# Minibinder mutants against an SRPBCC family protein

The target is an SRPBCC family protein from Actinomycetota.

Target sequence: MPRRSRKSAASPTEVSITIEAPADRLYDIVSDVTKMGRISPECTGGKWLGKAKGPAVDARFKGTNRRGPVFWSTTNRVIEANRGREFSFETQQSGARWRYRFEPASEGGTVVTESHEMFRRRPAVAWVFSTLLLGGAKDHDEEMHAGMRTSLERLKAAAENPAPERRRRFRRSRR

Starting binder: SIEEVERLERILAVLFAFLKESTDIFLGSEPGSERAREAANDIEFYLNLISSASKMLVEAIKEVQQ

Predicted complex (target, then binder):
């Protein structure tokens, strides 16, 4: 019998990296939206909205972003918050769904997959970003893929080379 | 450049149209509803972009004059 290769629902843009760190640690870094600027190149801040205090399904958070002289904010809703397995959310303004999955690597460490797909089309927003940020009709897929890879590389750096434990620091007075 | 000034003016015109559309949705929605909340979020998004584009336009004009 001929075997049909059945791919699940199309995987849009995905980027993967292997990181030598526990999945729970990587999840905690990614899901801390208040420090998302450590990994996202454009992010300048984030905060949980309403009653939310951390990652949970249906929790909402605001992100703030900058690219050059352009500033914008987003509102996001968490879709999955399974510690050490998946953190995903949907962004209202762009209509994008972002997903971070964490899986054991065969040689130790964690395979982290970042994926992007559209849950809602927002052609007005897409037009604005292409025109204002990219100076016209640019290949958005190439820009997004590069940003996703950069985010995973920053996650790797943060997780594999954490800053030394922070000691109490006394600023030297300059007089 | 003059081209940058013209581009930014066109972007601003479109952003104001999107802002008006979102504002109309907000005003036509039941206060406190999810539809009203989403419209308010879009209003803030467009206002932030308008602010950025306006500053860029001012700078582009200065560069043409210098």
């Amino acid at each position: 019998m001929p075997r049909r290769s059945r791919k699940s629902a199309a995987s849009p843009t995905e980027v993967s990296i292997t990181i030598e760190a526990p999945a729970d640690r990587l999840y905690d870094i990614v899901s801390d939206v208040t420090k998302m600027g450590r990994i996202s190149p454009e992010c300048t801040g984030g905060k949980w909205l309403g009653k939310a205090k951390g990652p949970a399904v249906d929790a909402r958070f605001k992100g703030t972003n900058r690219r050059g002289p352009v500033f914008w904010s987003t509102t996001n809703r968490v879709i999955e918050a399974n510690r050490g397995r998946e953190f995903s959310f949907e962004t209202q303004q762009s209509g994008a769904r972002w997903r971070y999955r964490f899986e054991p690597a065969s040689e130790g460490g964690t395979v982290v997959t970042e994926s992007h797909e559209m849950f809602r089309r927002r052609p007005a927003v897409a037009w604005v970003f292409s025109t204002l940020l990219l100076g016209g009709a640019k290949d958005h897929d190439e820009e997004m893929h590069a940003g996703m890879r950069t985010s995973l590389e920053r996650l790797k750096a943060a997780a594999e080379n954490p800053a030394p434990e922070r000691r109490r620091r006394f600023r030297r007075s300059r007089r | 450049s003059i081209e940058e000034v013209e581009r930014l003016e066109r972007i601003l015109a479109v952003l104001f149209a999107f802002l008006k559309e979102s504002t109309d949705i907000f005003l036509g929605s039941e206060p406190g509803s999810e539809r009203a909340r989403e419209a308010a979020n879009d209003i803030e998004f467009y206002l932030n972009l308008i602010s950025s584009a306006s500053k860029m336009l001012v700078e582009a004009i200065k560069e043409v004059q210098q």

All structures and effects on binding are computed, and none has been tested experimentally.

## E38F, L49M and M56R

The predicted effect of E38F, L49M and M56R on binding, judged against the start, is a reduction. Met49 reaches beyond target Trp72 to Val70, Val128 and Leu132, and Phe38 adds target Arg122. Arg56 trades methionine's packing against target Pro69 and Leu132 for a backbone hydrogen bond, a change that may outweigh those gains. The start remains the incumbent.

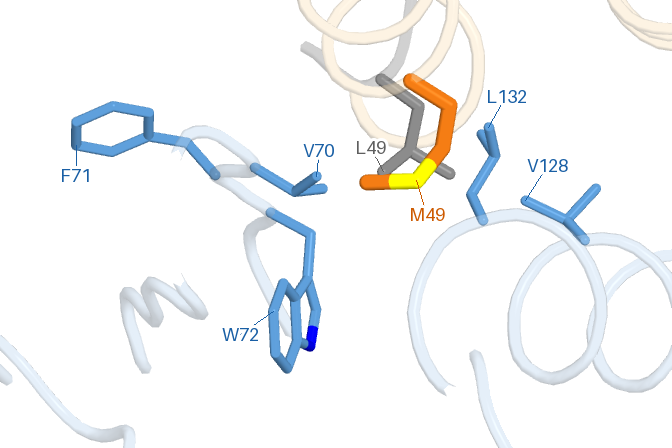
L49M near target Val70, Trp72, Val128 and Leu132, with the old side chain gray, the new orange and the target blue. Throughout, dashed lines are the polar contacts of just the one model drawn; the text counts only contacts that most of the models share.

## F45E and L49Y

What the F45E/L49Y mutant does to modeled binding, relative to the incumbent, is reduce it sharply. Phe45 lies against target Trp72, Gln93, Val125 and Phe129, and Leu49 also meets Trp72. The mutant cannot be placed reliably, so the cost of burying a charge there is only a plausible explanation.

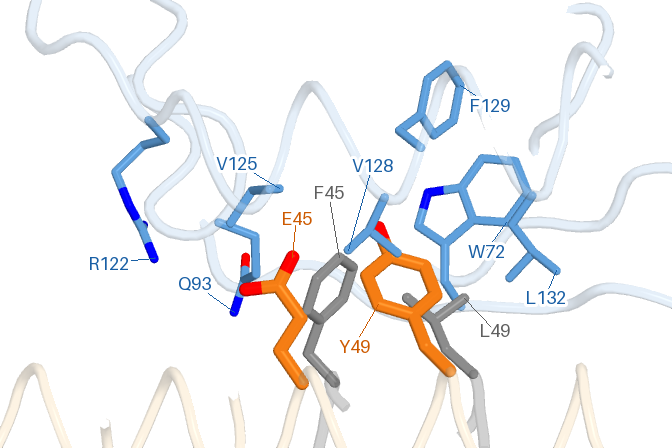
F45E and L49Y among target Trp72, Gln93, Val125 and Phe129.

## E38Q and S52W

The short version for E38Q with S52W: much worse predicted binding. Gln38 preserves the contacts with target Gln92. Trp52 spreads over target Pro69, Val70 and Phe71, but binder Leu49 loses target Trp72 and binder Met56 loses target Pro69, suggesting that the ring crowds its neighbors.

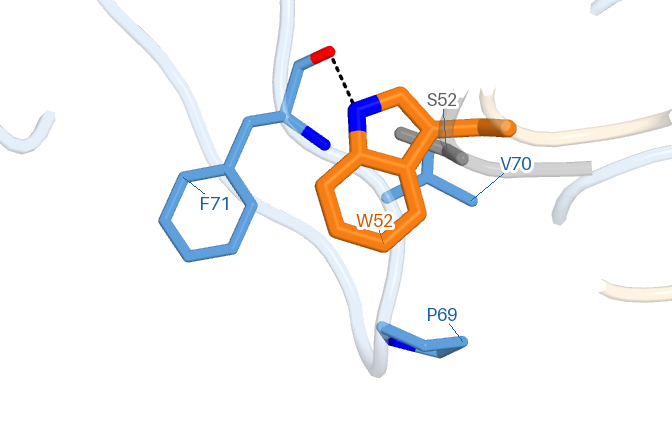
S52W beside target Pro69, Val70 and Phe71.

## I11V and D42H

The computed effect of I11V and D42H on binding is an improvement, and both join the incumbent. On the first helix, Val11 keeps target Trp127, Thr131 and Leu132 and adds Val128. On the second, His42 meets target Gln93, giving up aspartate's hydrogen bond to Gln92 and salt bridge to Arg122. Binder Leu49 gains target Phe129, so closer nonpolar packing may be responsible.

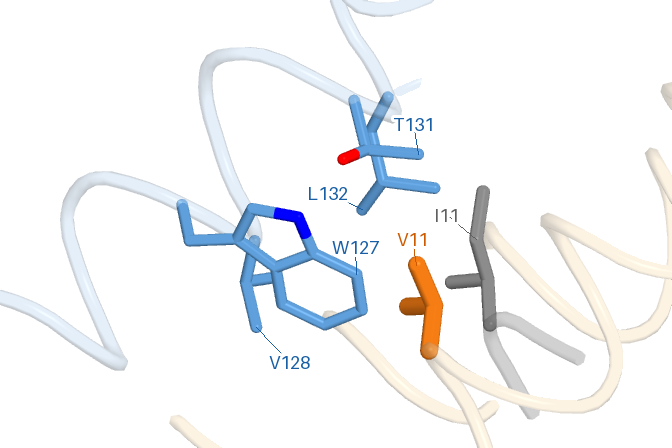
I11V against target Trp127, Val128, Thr131 and Leu132.

## F18P and F45I

What F18P and F45I do to predicted binding is reduce it greatly. No trustworthy complex emerges. Proline probably disrupts the first helix where Phe18 meets target Ala124, while isoleucine may fill the Phe45 site poorly.

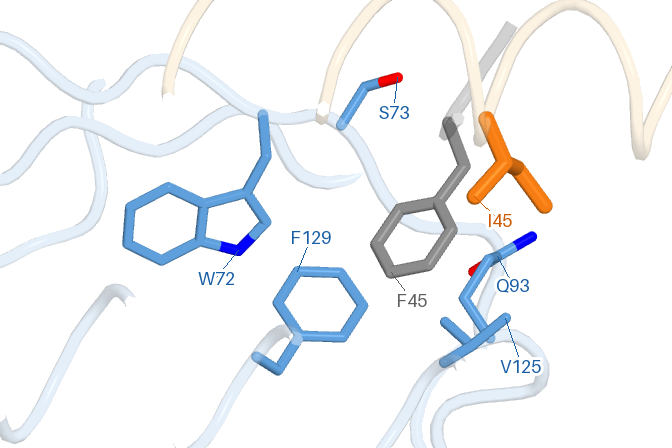
F45I near target Trp72, Gln93, Val125 and Phe129.

## R10M and L15Q

The short version for R10M with L15Q: binding is predicted to be far weaker. Met10 still touches target Trp127 and Gln15 still touches target Val128, while binder Leu49 loses target Phe129. These small changes explain little, though a polar amide may suit Val128 less than leucine does.

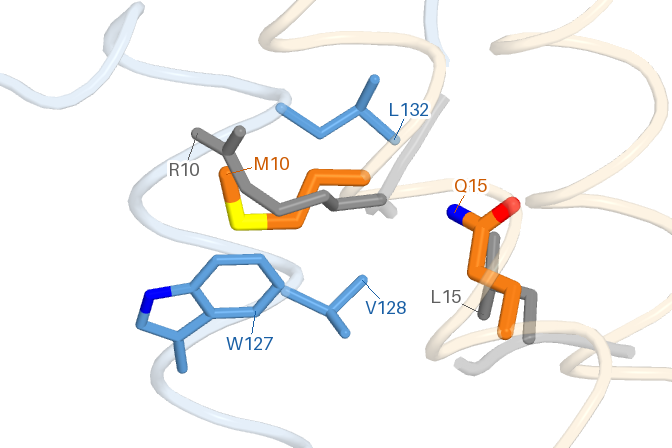
R10M and L15Q beside target Trp127, Val128 and Leu132.

## R10M and F45I

Judged against the incumbent, the modeled effect of R10M and F45I on binding is a large reduction. Met10 retains target Trp127. Ile45 touches target Ser73 and Gln93 but loses Trp72, Val125 and Phe129, as though too short to span them. Binder Glu44 also loses its salt bridge to target Lys62.

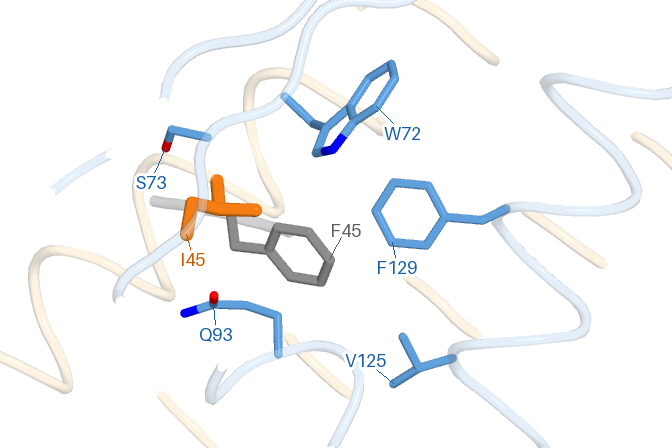
F45I among target Trp72, Ser73, Gln93 and Phe129.

## F45I and M56V

The F45I/M56V mutant cuts expected binding steeply relative to the incumbent. Ile45 keeps only target Gln93, and Val56 keeps target Pro69 but loses Leu132. F45I fares badly with each partner, which implicates it, although it is never tried alone.

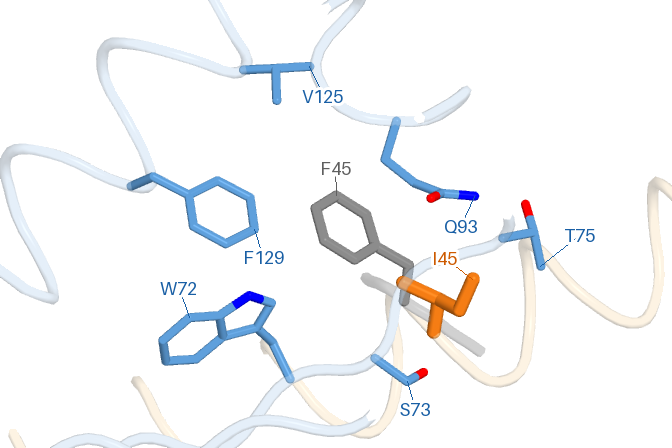
F45I with target Trp72, Thr75, Gln93 and Phe129.

## V11E and N48D

The short version for V11E with N48D: binding is expected to be worse. Asp48 adds target Trp72 and hydrogen bonds to Ser73. Glu11 bonds to target Thr131 but loses Val128, and its charge beside Trp127 and Leu132 may cost more than the new bonds return.

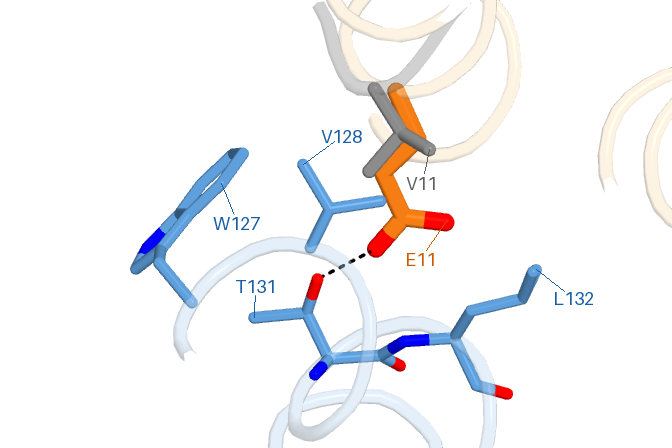
V11E beside target Trp127, Val128, Thr131 and Leu132.

## L15M and F45Y

The predicted effect of L15M and F45Y on binding is a large reduction. Met15 maintains contact with target Val128. Tyr45 holds target Trp72 and Gln93 but loses Val125 and Phe129, perhaps because its hydroxyl fits poorly in this largely nonpolar site.

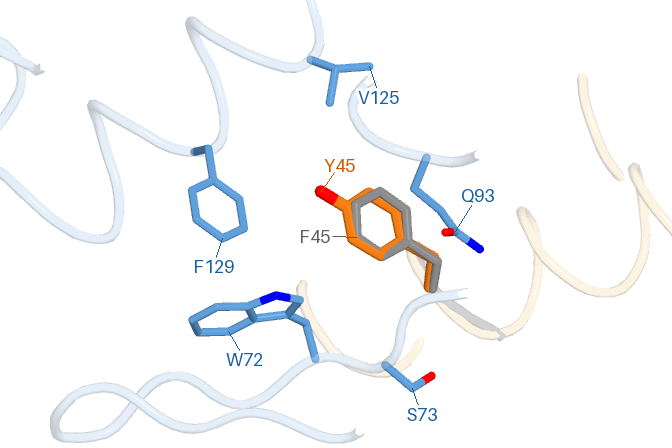
F45Y among target Trp72, Gln93, Val125 and Phe129.

## F45M and N48Q

What F45M and N48Q do to computed binding is improve it, and this mutant becomes the incumbent. Flexible Met45 retains target Trp72, Gln93 and Phe129, while binder Phe18 picks up target Val125. Where Asn48 touches only target Phe71, the longer Gln48 adds Trp72 and hydrogen bonds to the backbone and side chain of Ser73. Either mutation could supply the gain.

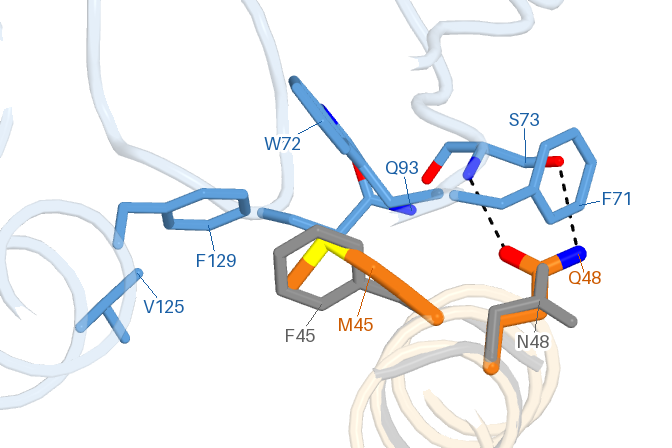
F45M and N48Q against target Phe71, Trp72, Ser73 and Phe129.

## V14E, M45F and Q48H

The short version for V14E, M45F and Q48H: binding is predicted to be much weaker. Phe45 recovers the contacts it has in earlier incumbents, so suspicion falls on its partners. Glu14 puts a charge against target Trp127 and loses Val128, while His48 forfeits target Trp72 and the Ser73 bonds.

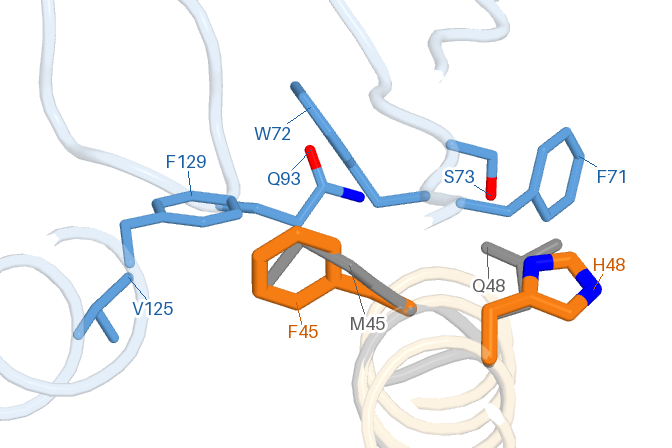
M45F and Q48H near target Phe71, Trp72, Ser73 and Val125.

## M45Y, Q48Y and L49V

The effect of M45Y, Q48Y and L49V on modeled binding is a steep reduction. Tyr45 keeps methionine's partners, but Tyr48 touches target Ser73 without hydrogen bonding, and the shorter Val49 loses target Trp72. A looser hold on this target strand is a plausible cause.

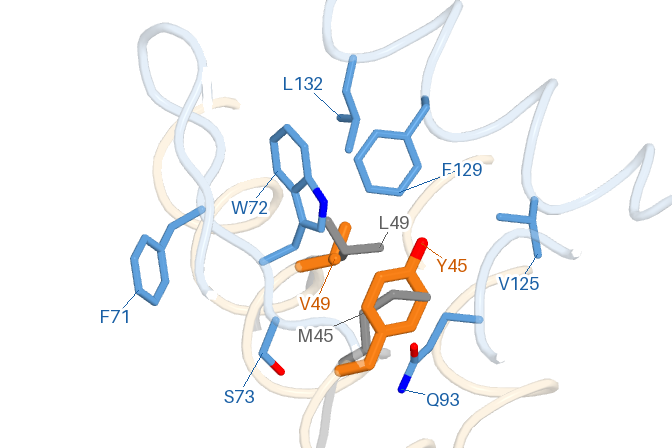
M45Y and L49V beside target Trp72, Gln93 and Phe129.

## R7E and S52N

Relative to the incumbent, the R7E/S52N mutant greatly reduces predicted binding. Glu7 still meets target Thr131 despite the reversed charge. Asn52 loses serine's hydrogen bond to the target Pro69 backbone, and binder Met56 also loses Pro69. As with S52W, space may be limiting.

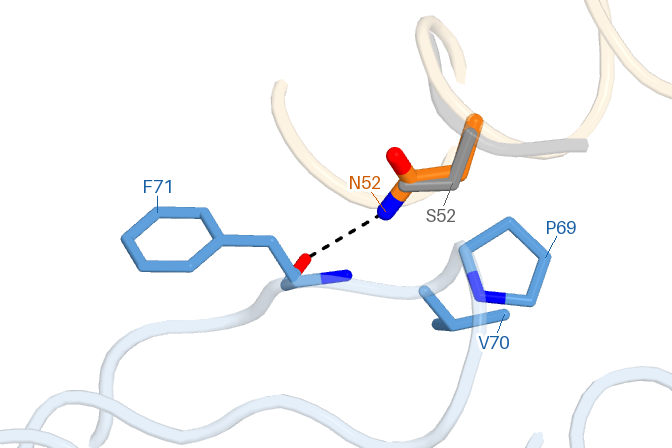
S52N against target Pro69, Val70 and Phe71.

## F18L, N41D and M56W

The short version for F18L, N41D and M56W: better predicted binding, and all three are carried forward. Leu18 preserves contact with target Ala124 and Val125. Asp41 keeps its bonds to target Thr75 and Gln93 but loses that to Gln92. Trp56 covers target Pro69 and Leu132 and adds Val70. That broader coverage may help, as may binder Arg7's new bond to the target Leu132 backbone, but the contributions cannot be separated.

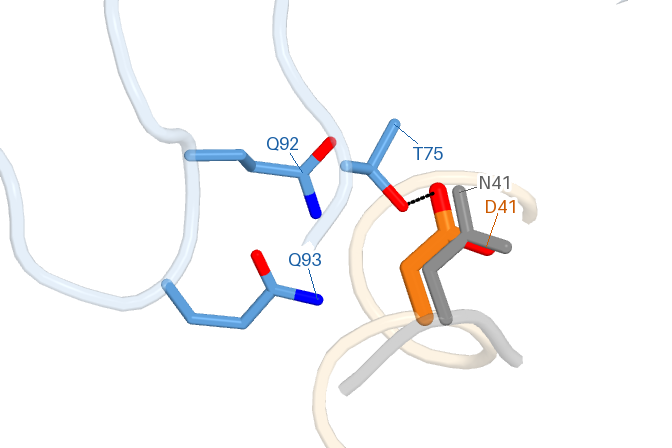
N41D beside target Thr75, Gln92 and Gln93.

## L15P and S52T

The expected effect of L15P and S52T on binding is a large reduction. The binder shifts on the target, with Pro15 meeting target Phe129 instead of Val128 and Thr52 losing the bond to the target Phe71 backbone. Proline probably distorts the first helix, which obscures threonine's own effect.

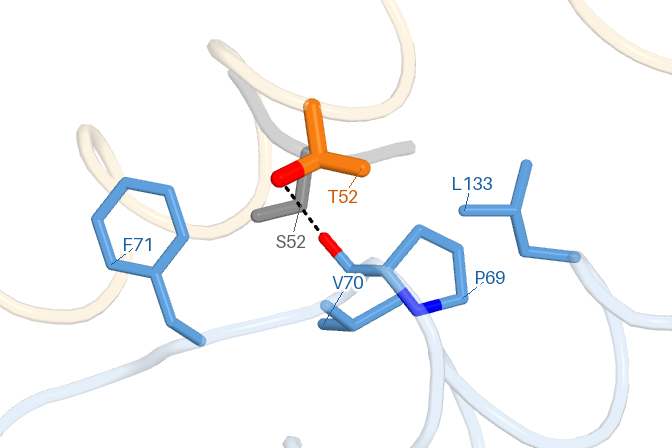
S52T near target Pro69, Val70, Phe71 and Leu133.

## I11V, F18L, N41D, D42H, F45M, N48Q and M56W together

The best design carries these seven mutations and is predicted to bind far better than the start, with a confidently modeled interface.

Final binder: SIEEVERLERVLAVLFALLKESTDIFLGSEPGSERAREAADHIEMYLQLISSASKWLVEAIKEVQQ

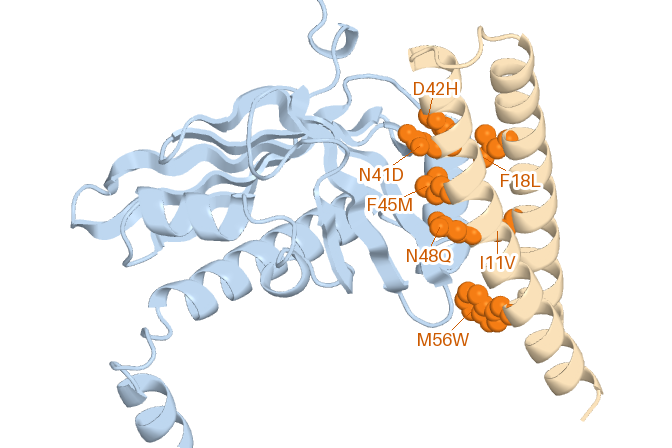
The final complex, with the target pale blue, the binder pale orange and the mutated side chains as orange spheres.

Because the mutations come in groups, preferences at single positions are inferences. On the binder's first helix, the predictions favor nonpolar Val11, Val14, Leu15 and Leu18 against the helical target surface from Ala124 to Leu132. On the second, they favor methionine or phenylalanine at 45 and leucine at 49 to bridge target Trp72 and Phe129, and a large hydrophobic residue at 56 to span target Pro69 and Leu132.

Around this core, the favored polar pairings are binder Asp41 with target Thr75, His42 with target Gln92 and Arg122, Glu44 with target Lys62, Gln48 with target Ser73, and a small Ser52 with the target Phe71 backbone. The predictions disfavor proline in the binder's first helix, charged or polar side chains at 11, 14 and 15, glutamate, isoleucine or tyrosine at 45, and bulkier replacements for Ser52.